# Design review: a minibinder for a BFN domain-containing protein

The target is a BFN domain-containing protein from Planctomycetota.

Target sequence: MLVPVNISRLLIREMADSQFVTLQEVEGSRSFPIAIGLNEAFAIERRMNGTVPPRPQTHDLLDSILASMDAKLVRIEIHDLDAGTFHARLVLEHEGRSITVDSRPSDALALGVASDTPVFVEDAVIEEAGSVASSSDGGGPSESPGFDEDLDEDDSEFQ

Starting binder: GYRYRLFEYPIYATPEADKRLIELAKNLGLSIEEVREIMEEIAEQPGEGLVRLYVKEPIPPEEQ

In silico complex, binder last:
């Protein structure tokens, strides 16, 4: 069963090997992160902000190709998690027909975010993503050393 | 309506970096679980650097 989700967070740390986009249920409390590359994170960031480059970049070119062919991106489906890799598909409409195109989630999100394209995840995928996170905790609630209300001191903020 | 609000902050490999993230989380109204997820994502790659964090938030009525 497909569950609607949206991007709730994008975390970019240019010196890190991986960046993170977090998807959250539109009507629910489940969320999961997808590790993505820096170039893919930049594409999501730029298109999320509505920044128009002087020359079309890859995802802008894809939009132009779809428009030139009278095809419409109708929705994005994140449909599988296989050996730690999320799989997505673009669902297009062309001449009254539905067409699916395999995609990385990062590319699908970068393409769809500029037009608020609906995003869906298979229920089993979001359940599996949450299960992996739980098993990595080692079986008990633990707070990061820095997240504690007792540590709320007035001069600790850095700007 | 919704928007993505950008927060930028430096990370140093020190306890003070954790305090800044905690303060940011309080200002954003993030749950304890969300803060833990963000800290785990940051901790996967130790080291210093600038973090850019976009968080989805509702647009206040006065800003439309």
């Amino acid at each position: 069963m497909l569950v609607p989700v949206n991007i709730s967070r994008l975390l970019i740390r240019e010196m890190a090997d991986s960046q993170f986009v977090t998807l959250q249920e539109v009507e629910g409390s489940r969320s999961f992160p997808i590790a993505i590359g820096l170039n893919e994170a930049f594409a999501i960031e730029r298109r999320m902000n509505g920044t128009v480059p002087p020359r079309p970049q890859t995802h802008d070119l894809l939009d132009s190709i779809l428009a030139s062919m009278d095809a419409k991106l109708v929705r994005i489906e994140i449909h599988d998690l296989d050996a730690g890799t999320f799989h997505a598909r673009l669902v297009l409409e062309h001449e009254g027909r539905s067409i699916t195109v395999d995609s990385r989630p990062s590319d699908a999100l970068a393409l769809g975010v500029a037009s608020d394209t609906p995003v869906f995840v298979e229920d089993a995928v979001i359940e599996e993503a949450g299960s992996v996170a739980s098993s990595s905790d080692g079986g008990g609630p633990s707070e990061s050393p820095g997240f504690d209300e007792d540590l709320d001191e007035d001069d600790s903020e850095f700007q | 309506g919704y928007r993505y609000r950008l927060f930028e902050y430096p990370i140093y490999a020190t306890p003070e970096a954790d305090k800044r993230l905690i303060e940011l989380a309080k200002n954003l109204g993030l749950s304890i679980e969300e803060v833990r997820e963000i800290m785990e994502e940051i901790a996967e790659q130790p080291g210093e650097g600038l973090v850019r964090l976009y968080v989805k938030e509702p647009i206040p009525p006065e800003e439309q």

Every structure here is predicted, and every binding outcome is computed from those models rather than measured.

## 1. Ile11Arg

The Ile11Arg mutant is predicted to underperform its parent, the starting design. Ile11, in the binder's first strand, has no stable target contact, and the arginine mutant cannot be placed reliably, so contacts do not explain the loss. The change is dropped.

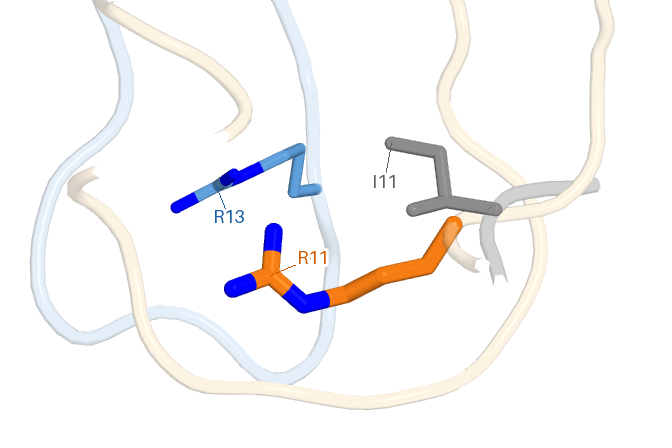
Ile11Arg and target Arg13, with the old side chain gray, the new one orange and target residues blue. The close-ups each come from a single predicted structure, whose polar contacts are dashed; a bond that most other predictions lack is treated as absent in the text.

## 2. Glu34Gln

In predicted binding, Glu34Gln is neither a gain nor a loss. Glu34, in the binder's second helix, only grazes target Arg9, and glutamine grazes target Arg9 and Gln24. The charge seems to contribute little, and the parent stays.

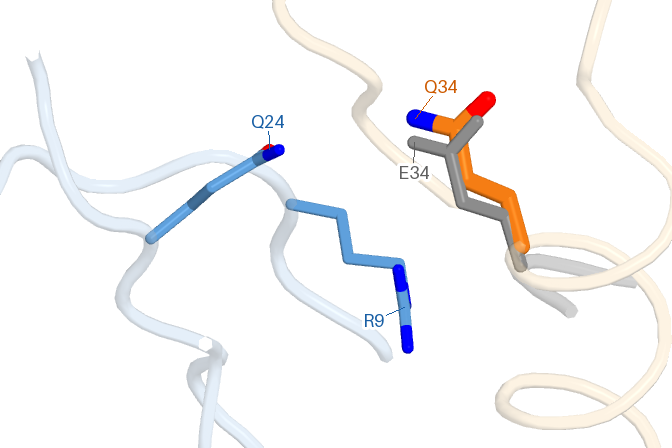
Glu34Gln with target Arg9 and Gln24.

## 3. Ala25Leu/Lys56Arg

Modelled affinity after Ala25Leu/Lys56Arg stands above the parent's. In the binder's second strand, Arg56 keeps lysine's backbone hydrogen bond with target Ser8 and its packing against Asn6 and Ser8, and also reaches target Ile7. Binder position 25, in the first helix, has no lasting target contact before or after. The broader guanidinium group may cover the target strand better, but the changes are not separated. Both are carried forward.

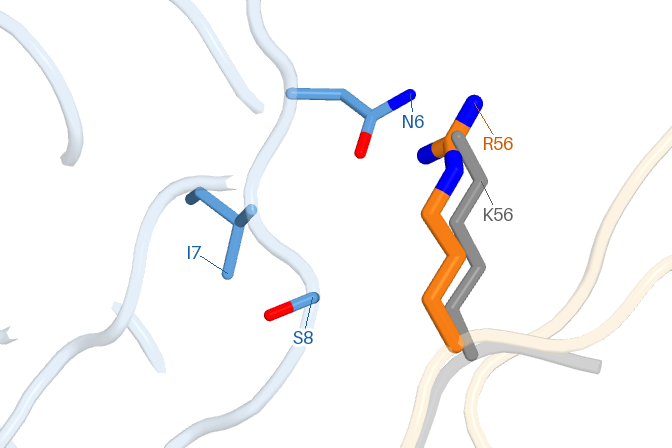
Lys56Arg with target Asn6, Ile7 and Ser8.

## 4. Glu41Arg/Glu48Asp

The Glu41Arg/Glu48Asp mutant is expected to bind about as strongly as the parent. In the binder's second helix, Arg41 still rests against target Phe20 and adds Pro145, suggesting that the side chain's carbon stem matters more than its charge. Binder loop residue 48 trades a marginal contact with target Met15 for one with Arg13. Neither change is kept.

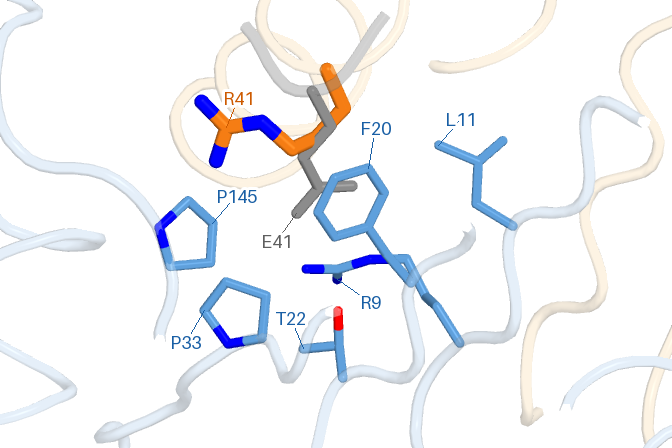
Glu41Arg with target residues including Phe20 and Pro145.

## 5. Gln45Glu

Swapped into the parent, Gln45Glu greatly boosts predicted binding. Both versions of this binder loop residue hydrogen-bond through their backbone to target Arg13, lie against Ala16 and Asp17, and bond to the backbone of Asp17 and Ser18. A carboxylate may accept backbone hydrogen bonds more strongly than an amide. Still, it sits near the like charge of target Asp17, and binder Gly47 loses its bond to target Arg13, so contacts do not explain the size of the gain. This mutant becomes the parent.

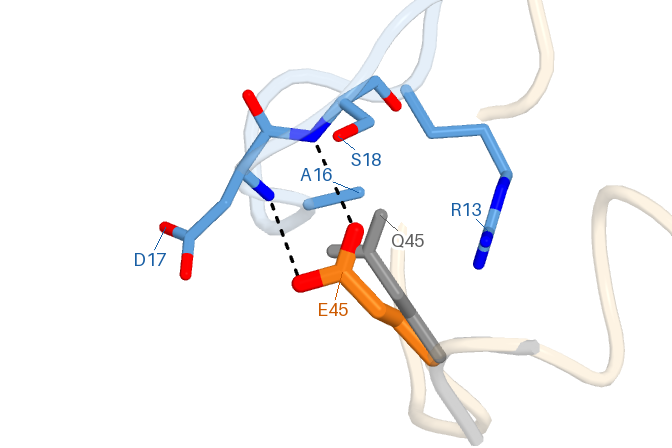
Gln45Glu with target Arg13, Ala16, Asp17 and Ser18.

## 6. Glu37Arg/Glu41Asp

With Glu37Arg/Glu41Asp, the binder is predicted to underperform the parent by a wide margin. In its second helix, Arg37 forfeits the salt bridge to target Arg9, and the shorter Asp41 leaves target Phe20. The binder shifts: its Leu28 backbone gains a bond to target Arg9, but its Glu34 and Ile38 lose that residue, and its Ile42 loses a bond to target Arg13. Either change could be responsible, and both are dropped.

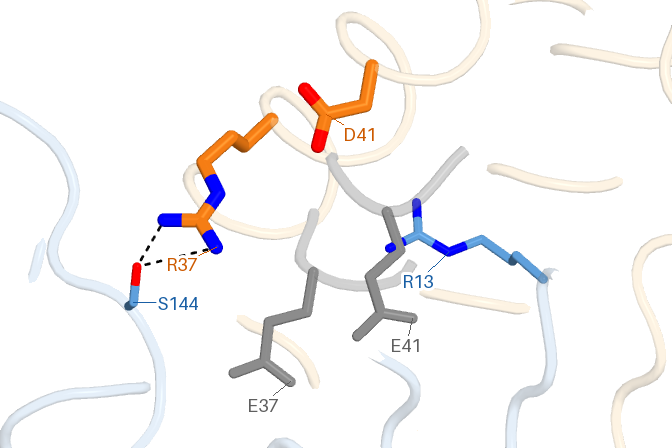
Glu37Arg/Glu41Asp with target Arg13 and Ser144, the old binder overlaid on the new pose.

## 7. Glu37Lys/Arg56Pro

In computed binding, Glu37Lys/Arg56Pro is a large step backward, and no dependable binding arrangement emerges. Binder Lys37 would put a positive charge by target Arg9, while Pro56 lacks the backbone NH that strand pairing with target Ser8 may need. Both explanations are inferences, and the parent stays.

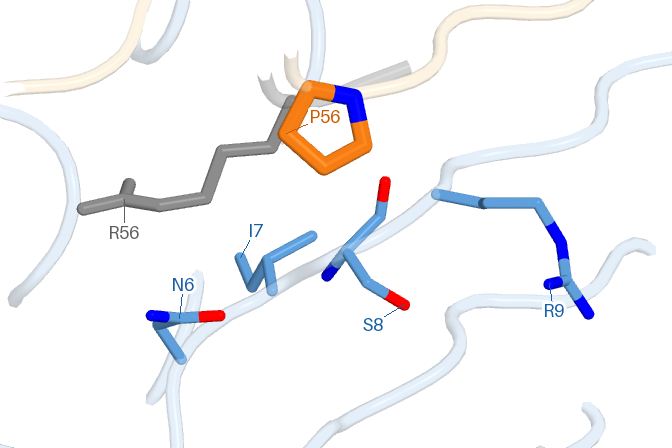
Arg56Pro overlaid on the parent's pose, with target Asn6, Ile7, Ser8 and Arg9.

## 8. Ile42Thr

Predicted affinity after Ile42Thr falls far below the parent's. Ile42, in the binder's second helix, lies against target Arg13 and bonds to it through the backbone, whereas threonine holds no contact. The binder moves, its Glu37 and Ile38 losing target Arg9 and its Glu45 losing the bond to target Arg13. The larger, nonpolar isoleucine probably helps seat the helix, and it is retained.

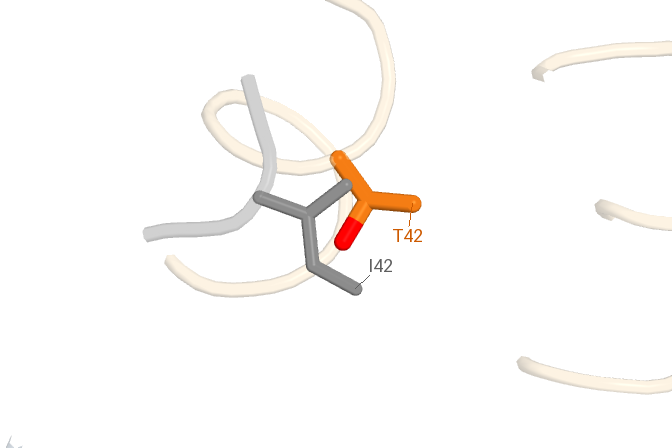
Ile42Thr, with the old binder overlaid on the new pose.

## 9. Gly47Asn/Leu53Ile

The Gly47Asn/Leu53Ile mutant is expected to bind far less strongly than the parent. In the binder's loop, Asn47 skims target Arg13 as glycine does, plus Met15 and Ala16. In its second strand, Ile53 keeps leucine's packing against target Arg9 and Leu11. These contacts leave the loss unexplained, although replacing glycine could strain the loop. Both changes are dropped.

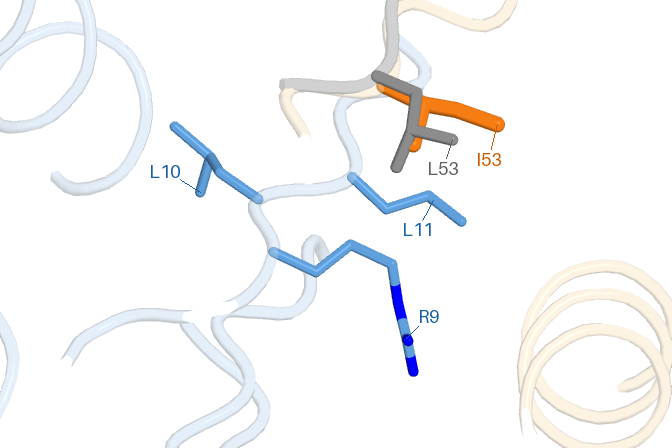
Leu53Ile with target Arg9, Leu10 and Leu11.

## 10. Glu41Arg/Leu53Ile

Introduced into the parent, Glu41Arg/Leu53Ile impairs modelled binding. Binder Arg41 stays on target Phe20, but Ile53 loses target Arg9 and Leu11 and only brushes Leu10. New contacts from binder Glu34, Gly47 and Val51 do not compensate. Since Arg41 is tolerated in mutant 4, isoleucine's branching near the backbone is the likelier cause, though it is not tested alone. The parent stays.

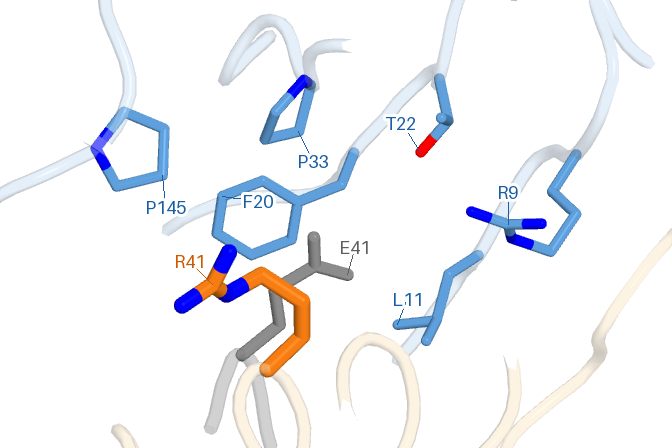
Glu41Arg with target residues including Arg9, Leu11 and Phe20.

## 11. Tyr4His/Glu34Ser

The Tyr4His/Glu34Ser mutant is predicted to engage the target less strongly than the parent. In the binder's first strand, His4 keeps the bond to the target Ile7 backbone and the contact with Met48, but no longer packs against Ile7. Binder Ser34 offers target Arg9 a hydrogen bond where this parent has a salt bridge. The tolerance of Glu34Gln points tentatively to the smaller ring at position 4. Neither change is kept.

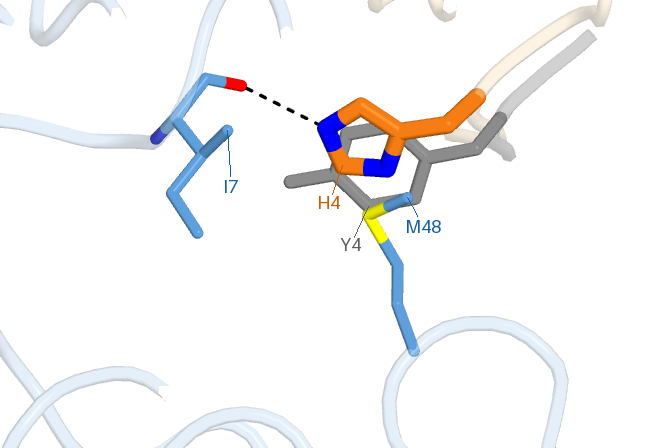
Tyr4His with target Ile7 and Met48.

## 12. Glu41Phe

The Glu41Phe binder falls far short of the parent in the predictions. Phe41 keeps target Phe20, adds Leu11 and makes a backbone bond to Arg13. However, binder Ile42 loses its packing against target Arg13, and binder Glu45 its bond to target Ser18. The rigid ring may gain its contacts by displacing its neighbours. The change is dropped.

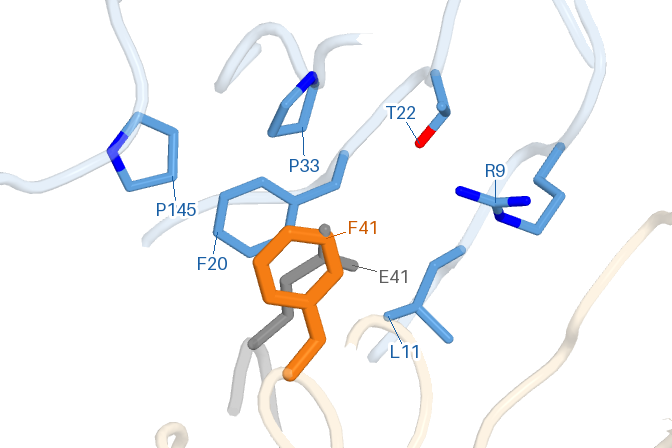
Glu41Phe with target residues including Leu11 and Phe20.

## 13. Arg56Ala

For predicted binding, Arg56Ala is a major step backward. Alanine preserves backbone pairing and packing with target Ser8 but loses Asn6. Farther away, binder Ile42 and Glu45 lose the same contacts as in mutant 12. Backbone pairing alone seems insufficient to secure this end of the strand, and Arg56 stays.

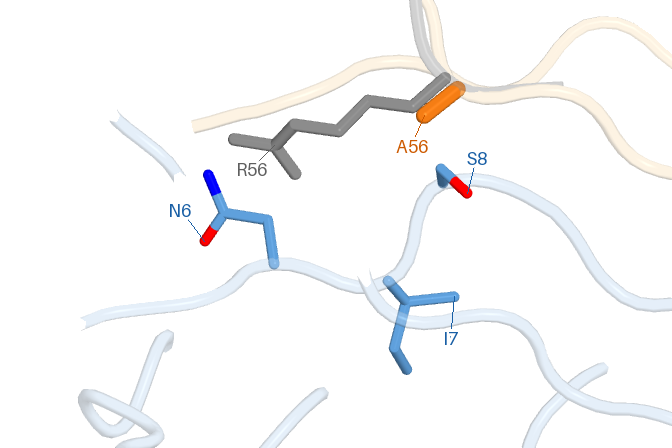
Arg56Ala with target Asn6, Ile7 and Ser8.

## 14. Glu41Leu/Glu44Lys

Computed affinity after Glu41Leu/Glu44Lys stands above the parent's. Binder Leu41 extends from target Phe20 to Leu11, Pro33 and Pro145, a nonpolar patch that plausibly suits leucine. On the same helix, Glu44 only skims target Phe20 and Ser144, whereas Lys44 bonds to the target Glu143 backbone and lies along Ser144 and Pro145. Binder Glu34 also gains packing against target Arg9. Either change may drive the gain, and both are carried forward.

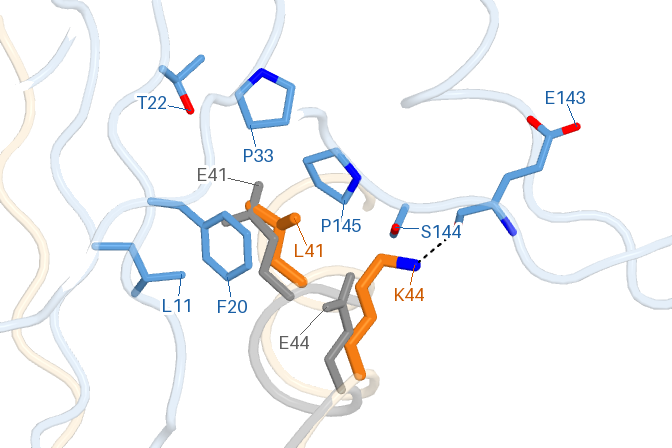
Glu41Leu/Glu44Lys with target residues including Leu11, Phe20, Pro33, Glu143 and Pro145.

## 15. Ile42Leu/Val55Pro

Placed in the parent, Ile42Leu/Val55Pro severely impairs predicted binding. Binder Leu42 gives up target Arg13 for Leu11, and binder Glu37 gains a bond to target Thr22. Binder Pro55, like valine, only grazes target Ser8 and Arg9, but proline could distort the second strand. The two effects cannot be separated, and both changes are dropped.

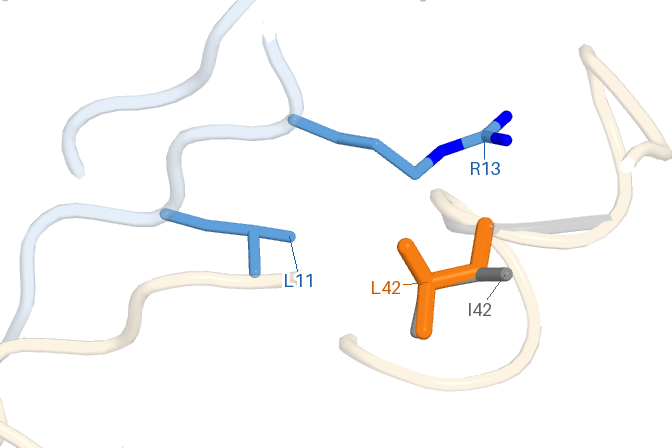
Ile42Leu with target Leu11 and Arg13.

## 16. Ile11Arg

On the current parent, Ile11Arg is predicted to engage the target about as strongly as before. Binder Arg11 comes near the like charge of target Arg13 and adds no favorable contact. The contrast with mutant 1 suggests that its cost depends on the surrounding design. Ile11 stays.

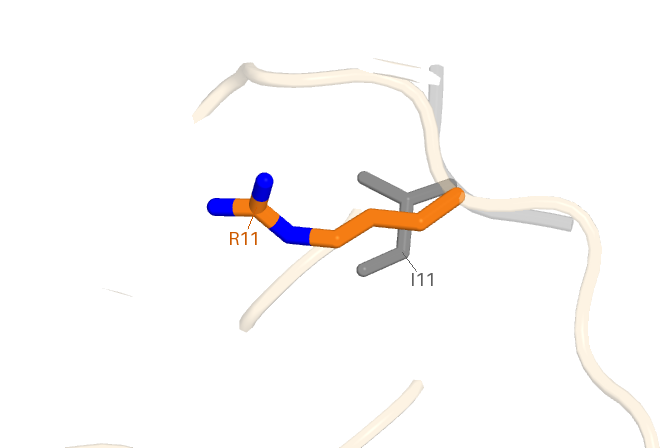
Ile11Arg in close-up.

## 17. Leu24Tyr

The Leu24Tyr binder is predicted to outperform the parent. Neither residue at this first-helix position has a persistent target contact, and binder Leu41 loses target Pro145, so contacts do not account for the gain. An effect on the binder's own fold is possible. This mutant becomes the parent.

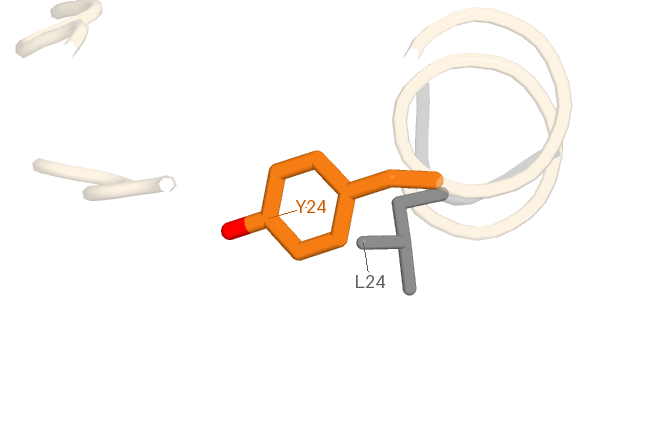
Leu24Tyr in close-up.

## 18. Glu45His

In modelled binding, Glu45His is a large step backward. Binder His45 keeps its backbone bond to target Arg13 and its contact with Ala16, but loses both packing and hydrogen bonding with Asp17. Binder Lys44 also leaves target Pro145. The ring probably cannot reach the target backbone as glutamate and glutamine do, and Glu45 stays.

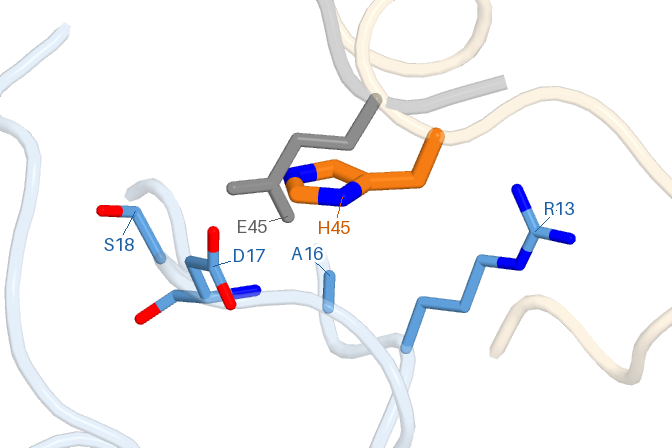
Glu45His with target Arg13, Ala16, Asp17 and Ser18.

## 19. Glu34Val

Predicted affinity after Glu34Val is roughly level with the parent's. Valine still lies against target Arg9 without the salt bridge, while binder Ile38 loses target Arg9 and binder Arg56 loses target Ile7. The charge at position 34 again appears dispensable. The parent stays.

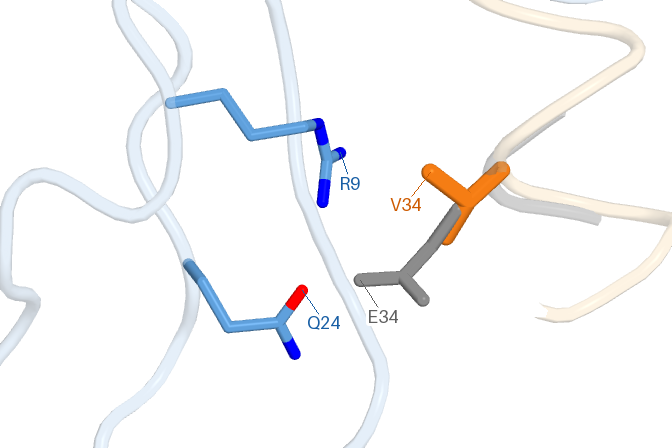
Glu34Val with target Arg9 and Gln24.

## The resulting design

The best design is mutant 17, which carries Leu24Tyr/Ala25Leu/Glu41Leu/Glu44Lys/Gln45Glu/Lys56Arg. It is predicted to bind far better than the start, and its interface is modelled with confidence.

Final sequence: GYRYRLFEYPIYATPEADKRLIEYLKNLGLSIEEVREIMELIAKEPGEGLVRLYVREPIPPEEQ

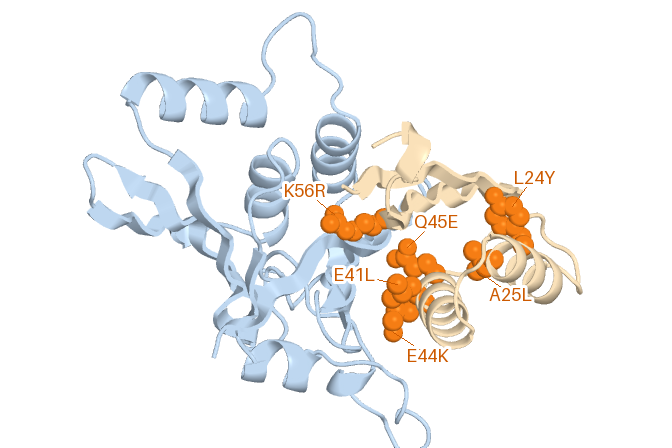
The final complex, with the target pale blue, the binder pale orange and side chains that differ from the start as orange spheres.

## What this target wants

The predictions favor a binder strand that pairs, backbone to backbone, through Arg52, Tyr54 and Arg56 with target Ile12, Leu10 and Ser8. Binder Arg52 also forms salt bridges with target Glu14 and Glu45, and binder Tyr54 hydrogen-bonds to target Glu45 and Asn49, though neither position is varied. Nearby, the favored binder residues are leucine at 53, a long arginine at 56 and probably tyrosine at 4.

Along the binder's second helix and loop, the models favor an acid at 37 for target Arg9, isoleucine at 42 against target Arg13, and glutamate at 45 for the backbone around target Asp17. Binder Leu41 and Lys44 are favored as a pair, covering the target's Phe20 patch and Glu143 loop. Binder Tyr24 helps without direct contact, and position 34 tolerates glutamine or valine.

The predictions argue against binder Phe41, Thr42, His45 and Ala56, each costly alone. On evidence from paired changes only, they also discourage a positive charge at 37, isoleucine at 53 and proline in the pairing strand.